# Reshaping a nanobody against a cyanobacterial N-glycosidase

The target was Npun_R5314, an N-glycosidase from the cyanobacterium Nostoc punctiforme. The sequence used may represent a single domain of the protein.

Target sequence: MTIYFYKVWQPYGCFSNFSPHGIHIQDTYWATVEHYYQAQKFVGSKDAAIIPLIHAAATPEEAAALGRCSTRQLRRDWDLVKTQIMREAVLKKFLTHADIREVLLKTGDELLVENSPTDSFWGCGANKAGLNHLGKTLMSVREEIRNLLSLTGIYE

Starting nanobody (VHH), 118 residues: QVQLVESGGGLVQPGGSLRLSCAASGFTDSNMYMTWVRQAPGKGPEWIAVILTEDFSLRTDSTKGRFTISRDNAKNTLYLQMTSLKPEDTALYYCAKFSVRTLALLYRGPGTQVTVSS

Co-folded model of the target and the binder:
């Protein structure tokens, strides 16, 4: 069975990067995965001064708008690292929040698809032919957490 | 360079307590996924406790809740609090940084010996 997710208010909305599930990375708190992801675009770039503005954005929508501004220079290696950066943030999110971790683990081995009509890299796109990298990241994180919890006799 | 150095081992009587420390330095990785592993003579390595986030740690059933992992981020130090020690806990104890993705130990210290004996 395929599980589709998209908006935070819909079923499985906690899988969205916009969900209000904050994370700590290097002792810095980020309100959502989206805040962190968008800020990472500028690490080491000439426009790194935008990072505090993205961090302080009131909403993930504002953080995304700041990170998509075409007048700012991204870090030179962004296309090489963006998937691993997303993976790091998604892993931390589901390690941090036990309630949504349970939701993720309860999906078993089902296919997870971000049903985004406009994003063919992270989601499935309008024609369902997109790369679904967020869904793939979620399924990979699901398996990693499952393997960790299955170590002999290890529990919370 | 990355370095992990354990301390706090020694000889202790059954029922005693020890607190092991692991001083970490040289890491540039933002993720401090750490474990305590023990190895007794003639036995394979045993993962005994894992720390993933400030609020998420795991521990093995084999110690029946007697061992607790913790971390002091300001001192970059990992701890293992051991209580109600038994002769079967005698082993070399070492800390390690591991990959959650592969469960491989990426870096480990030389270890500190714990000997539980009358």
């Amino acid at each position: 069975m395929t599980i589709y997710f998209y908006k935070v208010w819909q079923p499985y909305g906690c899988f969205s990067n916009f969900s209000p599930h904050g994370i700590h990375i290097q002792d810095t708190y980020w309100a959502t995965v989206e805040h962190y992801y968008q800020a990472q675009k500028f690490v080491g770039s000439k426009d790194a001064a935008i990072i505090p503005l993205i961090h302080a954005a009131a909403t993930p929508e504002e953080a995304a708008a700041l990170g998509r501004c075409s007048t700012r220079q991204l870090r030179r290696d962004w296309d090489l690292v963006k998937t691993q950066i997303m993976r790091e943030a998604v892993l931390k999110k589901f390690l941090t929040h036990a309630d949504i971790r349970e939701v993720l683990l309860k999906t078993g081995d089902e296919l997870l698809v971000e049903n985004s009509p406009t994003d063919s890299f992270w989601g499935c796109g309008a024609n369902k032919a997109g790369l679904n990298h967020l869904g793939k990241t979620l399924m990979s994180v699901r398996e990693e957490i499952r393997n960790l919890l299955s170590l002999t006799g290890i529990y919370e | 360079q990355v370095q992990l150095v354990e301390s706090g081992g020694g000889l202790v009587q059954p029922g005693g307590s020890l607190r092991l420390s692991c001083a970490a330095s040289g890491f540039t990785d933002s993720n401090m996924y750490m474990t305590w592993v023990r190895q007794a003579p003639g036995k394979g390595p045993e993962w005994i406790a894992v720390i993933l986030t400030e609020d998420f740690s795991l521990r093995t059933d084999s110690t029946k809740g007697r061992f607790t992992i913790s971390r002091d981020n300001a001192k970059n130090t990992l701890y293992l609090q051991m209580t109600s020690l038994k002769p079967e806990d005698t082993a070399l104890y070492y800390c390690a940084k591991f990959s959650v993705r592969t469960l491989a130990l990426l870096y480990r210290g030389p270890g500190t010996q714990v000997t539980v004996s009358s």

The site on the target included helical stretches from Leu91 to Arg101 and from Glu144 to Leu149, the C-terminal loop from Leu151 to Glu156, and a short run of strand and loop from His24 to Asp27. Numbering is sequential along each chain and follows no antibody scheme.

All structures and binding effects described here were predicted, and none were measured. A script chose the swaps, and each variant was built on and compared with the best design so far, called the incumbent.

## Variant 1: F56Y and F98W

The nanobody's Phe56, in CDR2, rested against target Leu95, Arg101 and Glu156, while its Phe98, in CDR3, met target Leu148. F56Y added a hydroxyl to one ring, and F98W enlarged the other.

In silico, the pair lowered affinity sharply, and the starting design stayed. The model could not place the variant reliably, so there were no new contacts to read. Added polarity or bulk may have fitted poorly against the target's leucines.

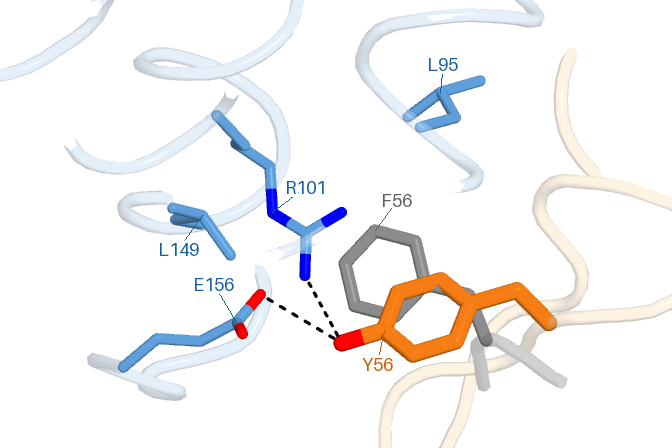
F56Y near target Leu95, Arg101, Leu149 and Glu156, with the old side chain gray, the new one orange and target residues blue. Here and below, any dashes link polar atoms that lie close in one sampled model; the discussion ignores those that don't recur across predictions.

## Variant 2: F98R and V100Y

In CDR3, F98R put a positive charge where a ring had touched target Leu148. V100Y replaced a small side chain lying against target Leu91 with a large aromatic one.

Per the model, binding moved far downward, and both swaps were dropped. No dependable arrangement of the complex emerged. Burying a charge against leucine is generally costly, though crowding by the tyrosine could also have been responsible.

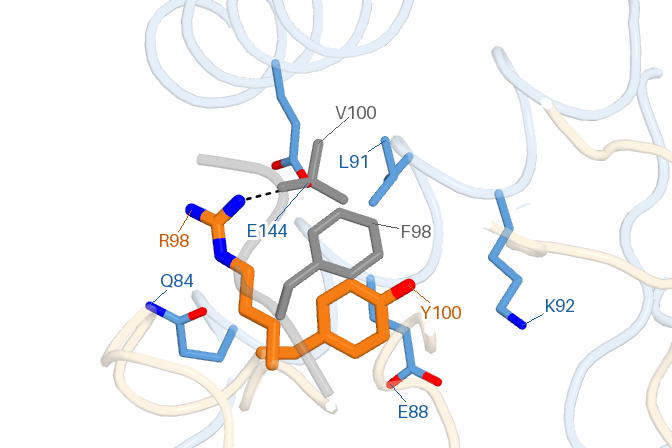
V100Y and F98R, with the old binder overlaid on the new pose, beside target Gln84, Glu88, Leu91, Lys92 and Glu144.

## Variant 3: M32A and V100I

M32A trimmed a CDR1 methionine that had no lasting contact with the target. V100I added a carbon to the valine that touched target Leu91.

Grafting these onto the incumbent improved its predicted grip, and both were carried forward. The nanobody's Ile100 kept target Leu91 and also reached Leu95 and Leu148, while its Ala32 stayed out of contact. A hydrophobic bridge between the target's helices was the likely benefit, although neither swap was tested alone.

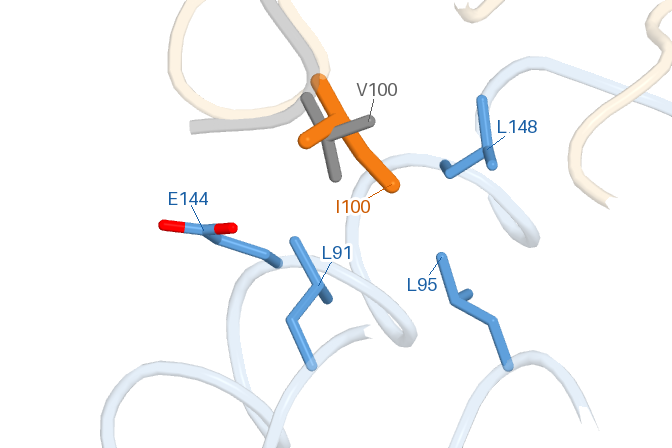
V100I among target Leu91, Leu95, Glu144 and Leu148.

## Variant 4: Y33H and R59I

Y33H put a smaller, more polar ring at a CDR1 position that leaned on target Leu91 and Leu95. R59I replaced a CDR2 arginine that only grazed target Ile154 and Tyr155.

Given these swaps, the model expected greatly diminished binding, so the incumbent stood. The nanobody shifted: His33 held no stable contact, Ile59 merely brushed target Thr152 and Ile154, and Glu54 came near the like-charged target Asp27. Losing hydrophobic cover over the leucines was a plausible cause, but R59I could have contributed.

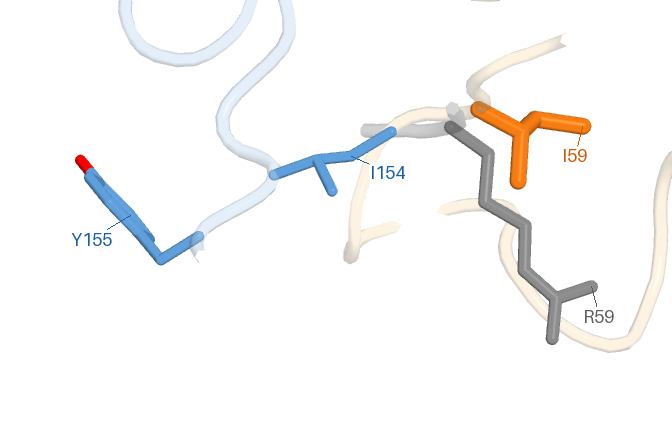
R59I beside target Ile154 and Tyr155.

## Variant 5: N31D

Asn31, in CDR1, made only glancing contact with target His24 and Lys92. N31D kept its shape and added a negative charge.

The computed verdict was that the swap mattered little, and it was not kept. Asp31 settled against target Ile25 and Gln26, hydrogen-bonded to the Gln26 backbone, and used its own backbone to bond with target Lys92. It also sat near negatively charged target Asp27, and the nanobody's Ile100 lost target Leu148. Gains and losses may have cancelled.

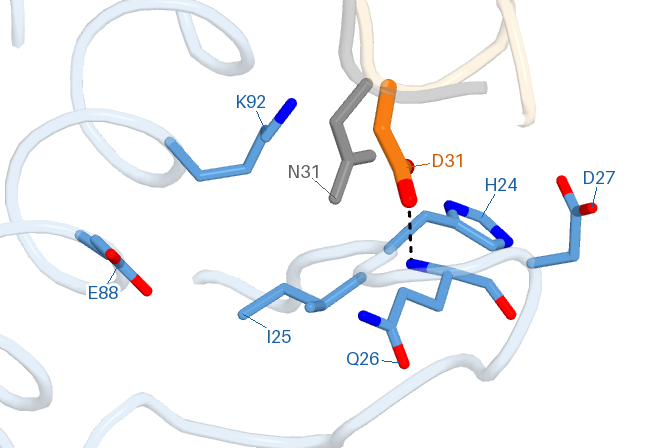
N31D with target His24, Ile25, Gln26, Asp27, Glu88 and Lys92.

## Variant 6: N31D and I100F

Here N31D, at the edge of target His24 and Lys92, was paired with I100F, which put a ring where isoleucine had nestled among target Leu91, Leu95 and Leu148.

When evaluated, the pair badly hurt predicted binding and was discarded. The nanobody moved, with Phe100 leaving target Leu91 and Leu95 to lie against Leu148, Leu151 and Thr152. Its Asp31 now hydrogen-bonded to target Gln84. Since N31D alone had been about neutral, phenylalanine was the likelier culprit, perhaps too broad and rigid for the space between the helices.

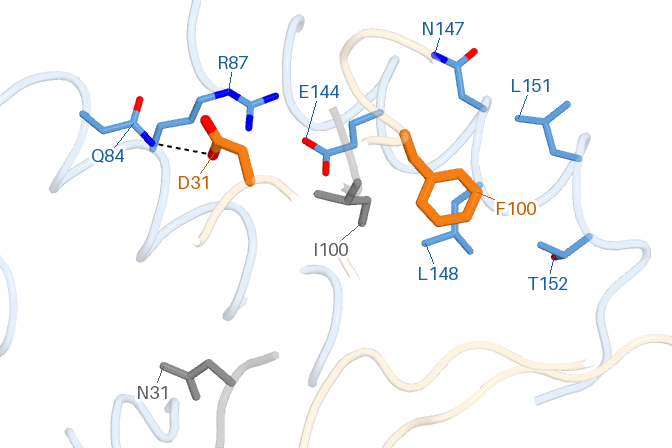
I100F and N31D with target residues including Gln84, Asn147, Leu148, Leu151 and Thr152.

## Variant 7: I100M and L103F

I100M placed a flexible, unbranched chain at the position touching target Leu91, Leu95 and Leu148. L103F enlarged another CDR3 residue, which rested on target Leu151.

In silico, affinity fell steeply, and neither swap was kept. With no trustworthy structure for the complex, contacts could not explain the loss or assign it to either change.

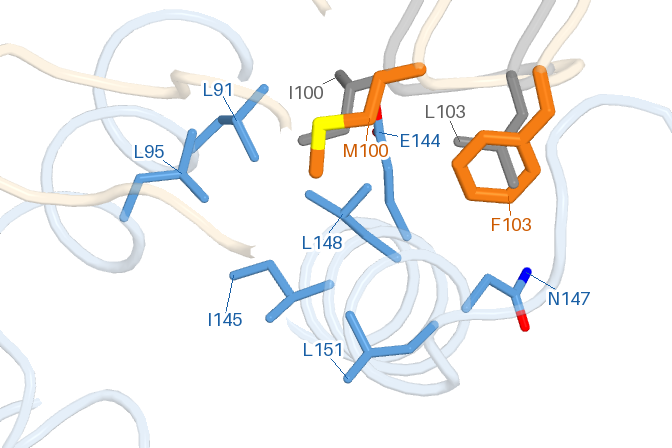
I100M and L103F with target residues including Leu91, Leu95, Leu148 and Leu151.

## Variant 8: S57N and L58W

In CDR2, S57N altered a serine that skimmed target Tyr155 and Glu156. L58W enlarged a leucine tucked against target Leu148, Leu149, Thr152 and Tyr155.

Per the model, binding dropped far below that of the incumbent, which stayed. In the shifted complex, Trp58 touched only target Leu148 and Glu156, and Asn57 found no steady partner. The nanobody's Tyr33 also lost target Leu91 and Leu95. Tryptophan may have been too large, levering the rest of the interface out of position.

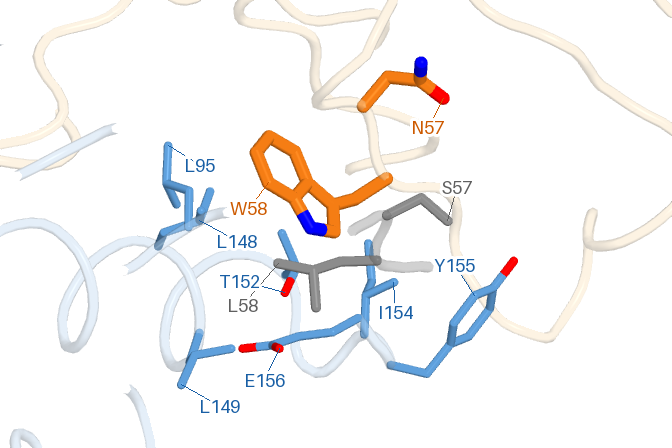
L58W and S57N with target residues including Leu148, Leu149, Thr152, Tyr155 and Glu156.

## Variant 9: T53Q and F56Q

The nanobody's Thr53 and Phe56 both lay against target Leu95, and Phe56 also reached target Arg101 and Glu156. T53Q and F56Q turned both CDR2 residues into glutamine.

Given this pair, the model expected much weaker binding, and the variant was set aside. It yielded no reliable binding geometry. Flexible polar amides were probably poor replacements for the surface that had covered target Leu95.

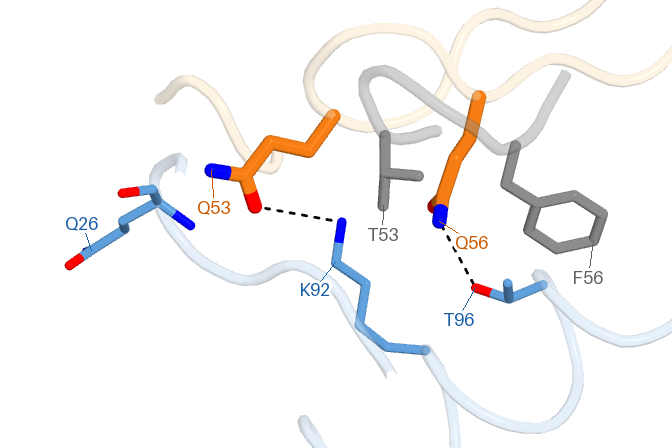
F56Q and T53Q, with the old binder overlaid on the new pose, beside target Gln26, Lys92 and Thr96.

## Variant 10: I100L

The nanobody's Ile100 touched target Leu91, Leu95 and Leu148. I100L kept its size but moved the branch point one carbon farther from the backbone.

This swap tightened the modelled grip, and the variant became the incumbent. Leu100 touched the same leucines. Elsewhere, the nanobody's Thr53 gained a hydrogen bond to the backbone of target Leu95, its Asp61 formed a backbone-to-backbone bond with target Gly153, and its Tyr33 lost target Leu91. Leucine's shape may have let the whole nanobody seat more comfortably.

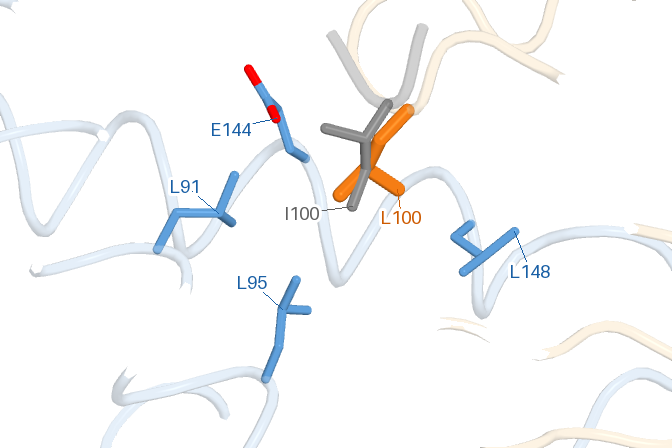
I100L among target Leu91, Leu95, Glu144 and Leu148.

## Variant 11: N31D

In the new incumbent, Asn31 only brushed target Lys92. N31D again made it an acid.

The predicted effect was negligible, and the incumbent remained. Asp31 formed a salt bridge with target Lys92 and a hydrogen bond to the backbone of target Gln26. Meanwhile, the nanobody's Arg101 lost its salt bridge to target Glu144. Trading one ion pair for another may have left little net gain.

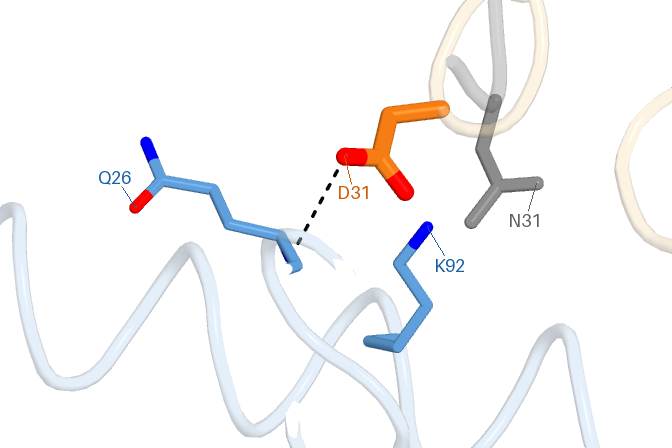
N31D beside target Gln26 and Lys92.

## Variant 12: D29F and Y33F

In CDR1, D29F replaced an aspartate with no regular target contact, and Y33F removed the hydroxyl from a ring lying on target Leu95.

On evaluation, the pair helped predicted binding slightly, and both swaps were kept. Phe29 remained out of contact, Phe33 still covered target Leu95, and the nanobody's Thr53 lost its hydrogen bond to that leucine's backbone. The contacts did not explain the gain, though they suggested that the hydroxyl was dispensable.

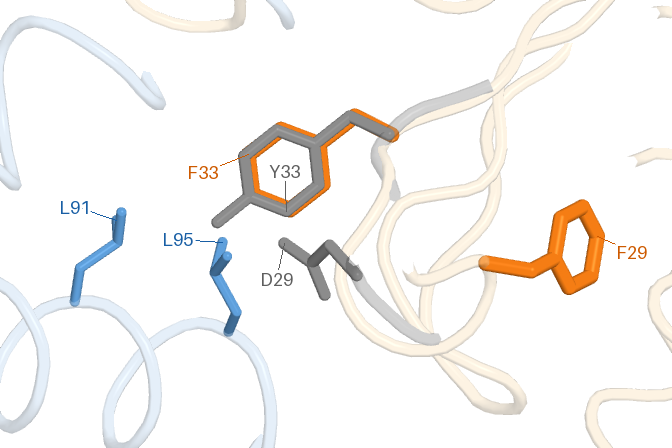
Y33F and D29F with target Leu91 and Leu95.

## Variant 13: V50Y and L103F

Val50 in CDR2 and Leu103 in CDR3 both touched target Leu148 in this incumbent. V50Y and L103F replaced them with aromatic residues.

In silico, affinity was much lower, and the swaps were rejected. Tyr50 lay against target Ile154, and Phe103 against target Leu148 and Leu151. However, the nanobody's Trp47 lost target Leu151, and its Phe98 lost target Leu148, suggesting that the new rings displaced established ones. Both variants containing L103F fared poorly, but it was never tried alone.

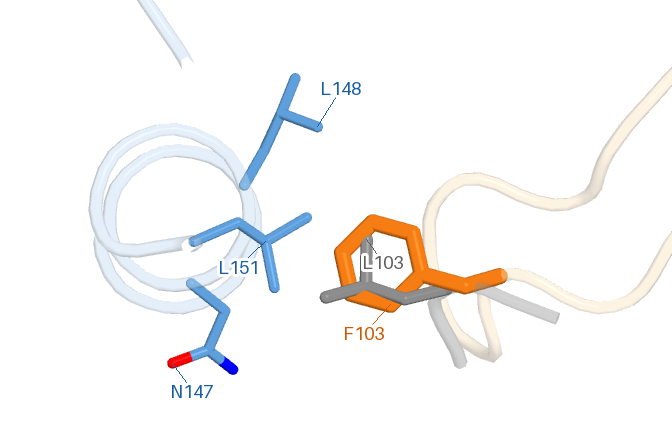
L103F beside target Asn147, Leu148 and Leu151.

## Variant 14: N31D and L105W

N31D changed the asparagine that now lightly touched target Gln26 and Lys92. L105W enlarged a CDR3 leucine with no consistent target contact.

Per the model, binding moved upward, and both swaps joined the incumbent. Asp31 rested on target Gln26 and hydrogen-bonded to its backbone, while Trp105 made no steady contact. Because N31D alone had twice been about neutral, Trp105 may have helped indirectly, perhaps by shaping CDR3. The background had also changed, so the credit remained uncertain.

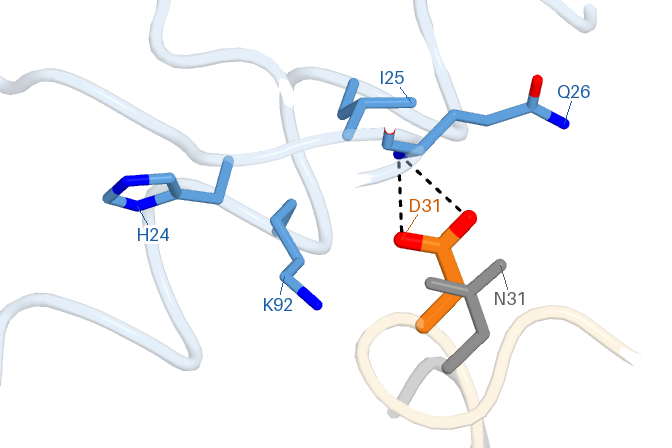
N31D with target His24, Ile25, Gln26 and Lys92.

## Variant 15: L58V

The nanobody's Leu58 reached target Leu148, Leu149, Ile154, Tyr155 and Glu156. L58V shortened it by a carbon.

The computed verdict was mildly detrimental, so leucine stayed. Val58 touched only target Leu148 and Thr152. New hydrogen bonds from the nanobody's Arg59 and Asp61 to target Gly153 and Tyr155, respectively, may have partly offset the lost reach.

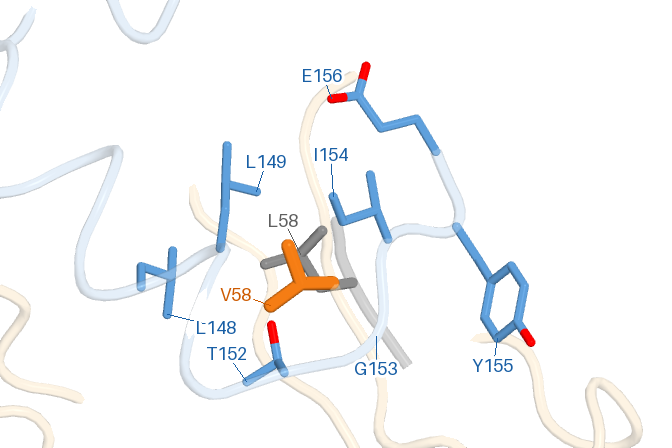
L58V with target residues including Leu148, Leu149, Thr152, Ile154, Tyr155 and Glu156.

## The final design: D29F, N31D, M32A, Y33F, V100L and L105W

Variant 14 was the best overall. It was predicted to bind far better than the starting nanobody, and its interface was modelled with confidence.

Final sequence: QVQLVESGGGLVQPGGSLRLSCAASGFTFSDAFMTWVRQAPGKGPEWIAVILTEDFSLRTDSTKGRFTISRDNAKNTLYLQMTSLKPEDTALYYCAKFSLRTLAWLYRGPGTQVTVSS

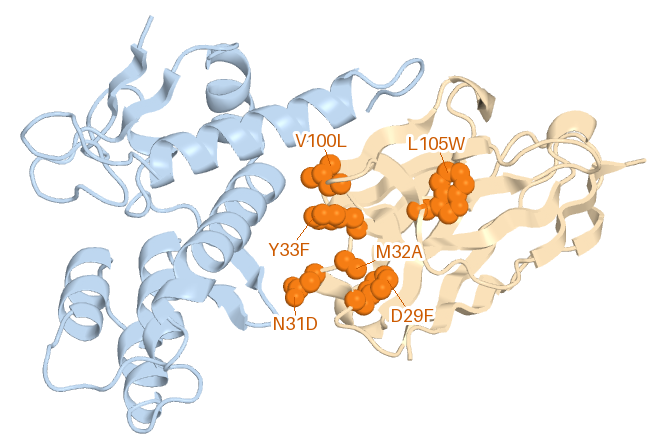
The whole final complex, with the target pale blue, the binder pale orange and side chains that differ from the start as orange spheres.

## What this target wants from a binder

The predictions favored closely fitted hydrophobic cover over target Leu91, Leu95 and Leu148. Nanobody position 100 bridged them and did best with a medium-sized, branched side chain, leucine ahead of isoleucine. Around it, the nanobody's Phe33, Thr53 and Phe56 covered target Leu95, its Leu52, Phe98 and Leu103 gathered around target Leu148, and its framework Trp47 met target Leu151.

Along the target's C-terminal loop, the predictions preferred leucine at nanobody position 58, accompanied by backbone hydrogen bonds from Arg59 and Asp61. At the polar rim, the nanobody's Ser30 and Asp31 hydrogen-bonded to target Asp27 and Gln26, though added polar contacts at position 31 brought no clear gain on their own.

The predictions argued against aromatic bulk at nanobody positions 50, 58, 100 and 103, and against polar or charged replacements for the rings at 33, 56 and 98. Those warnings all came from paired swaps, so they were less certain for any single position. Small refinements to side chains that already fitted generally fared better than large changes at the center of the interface.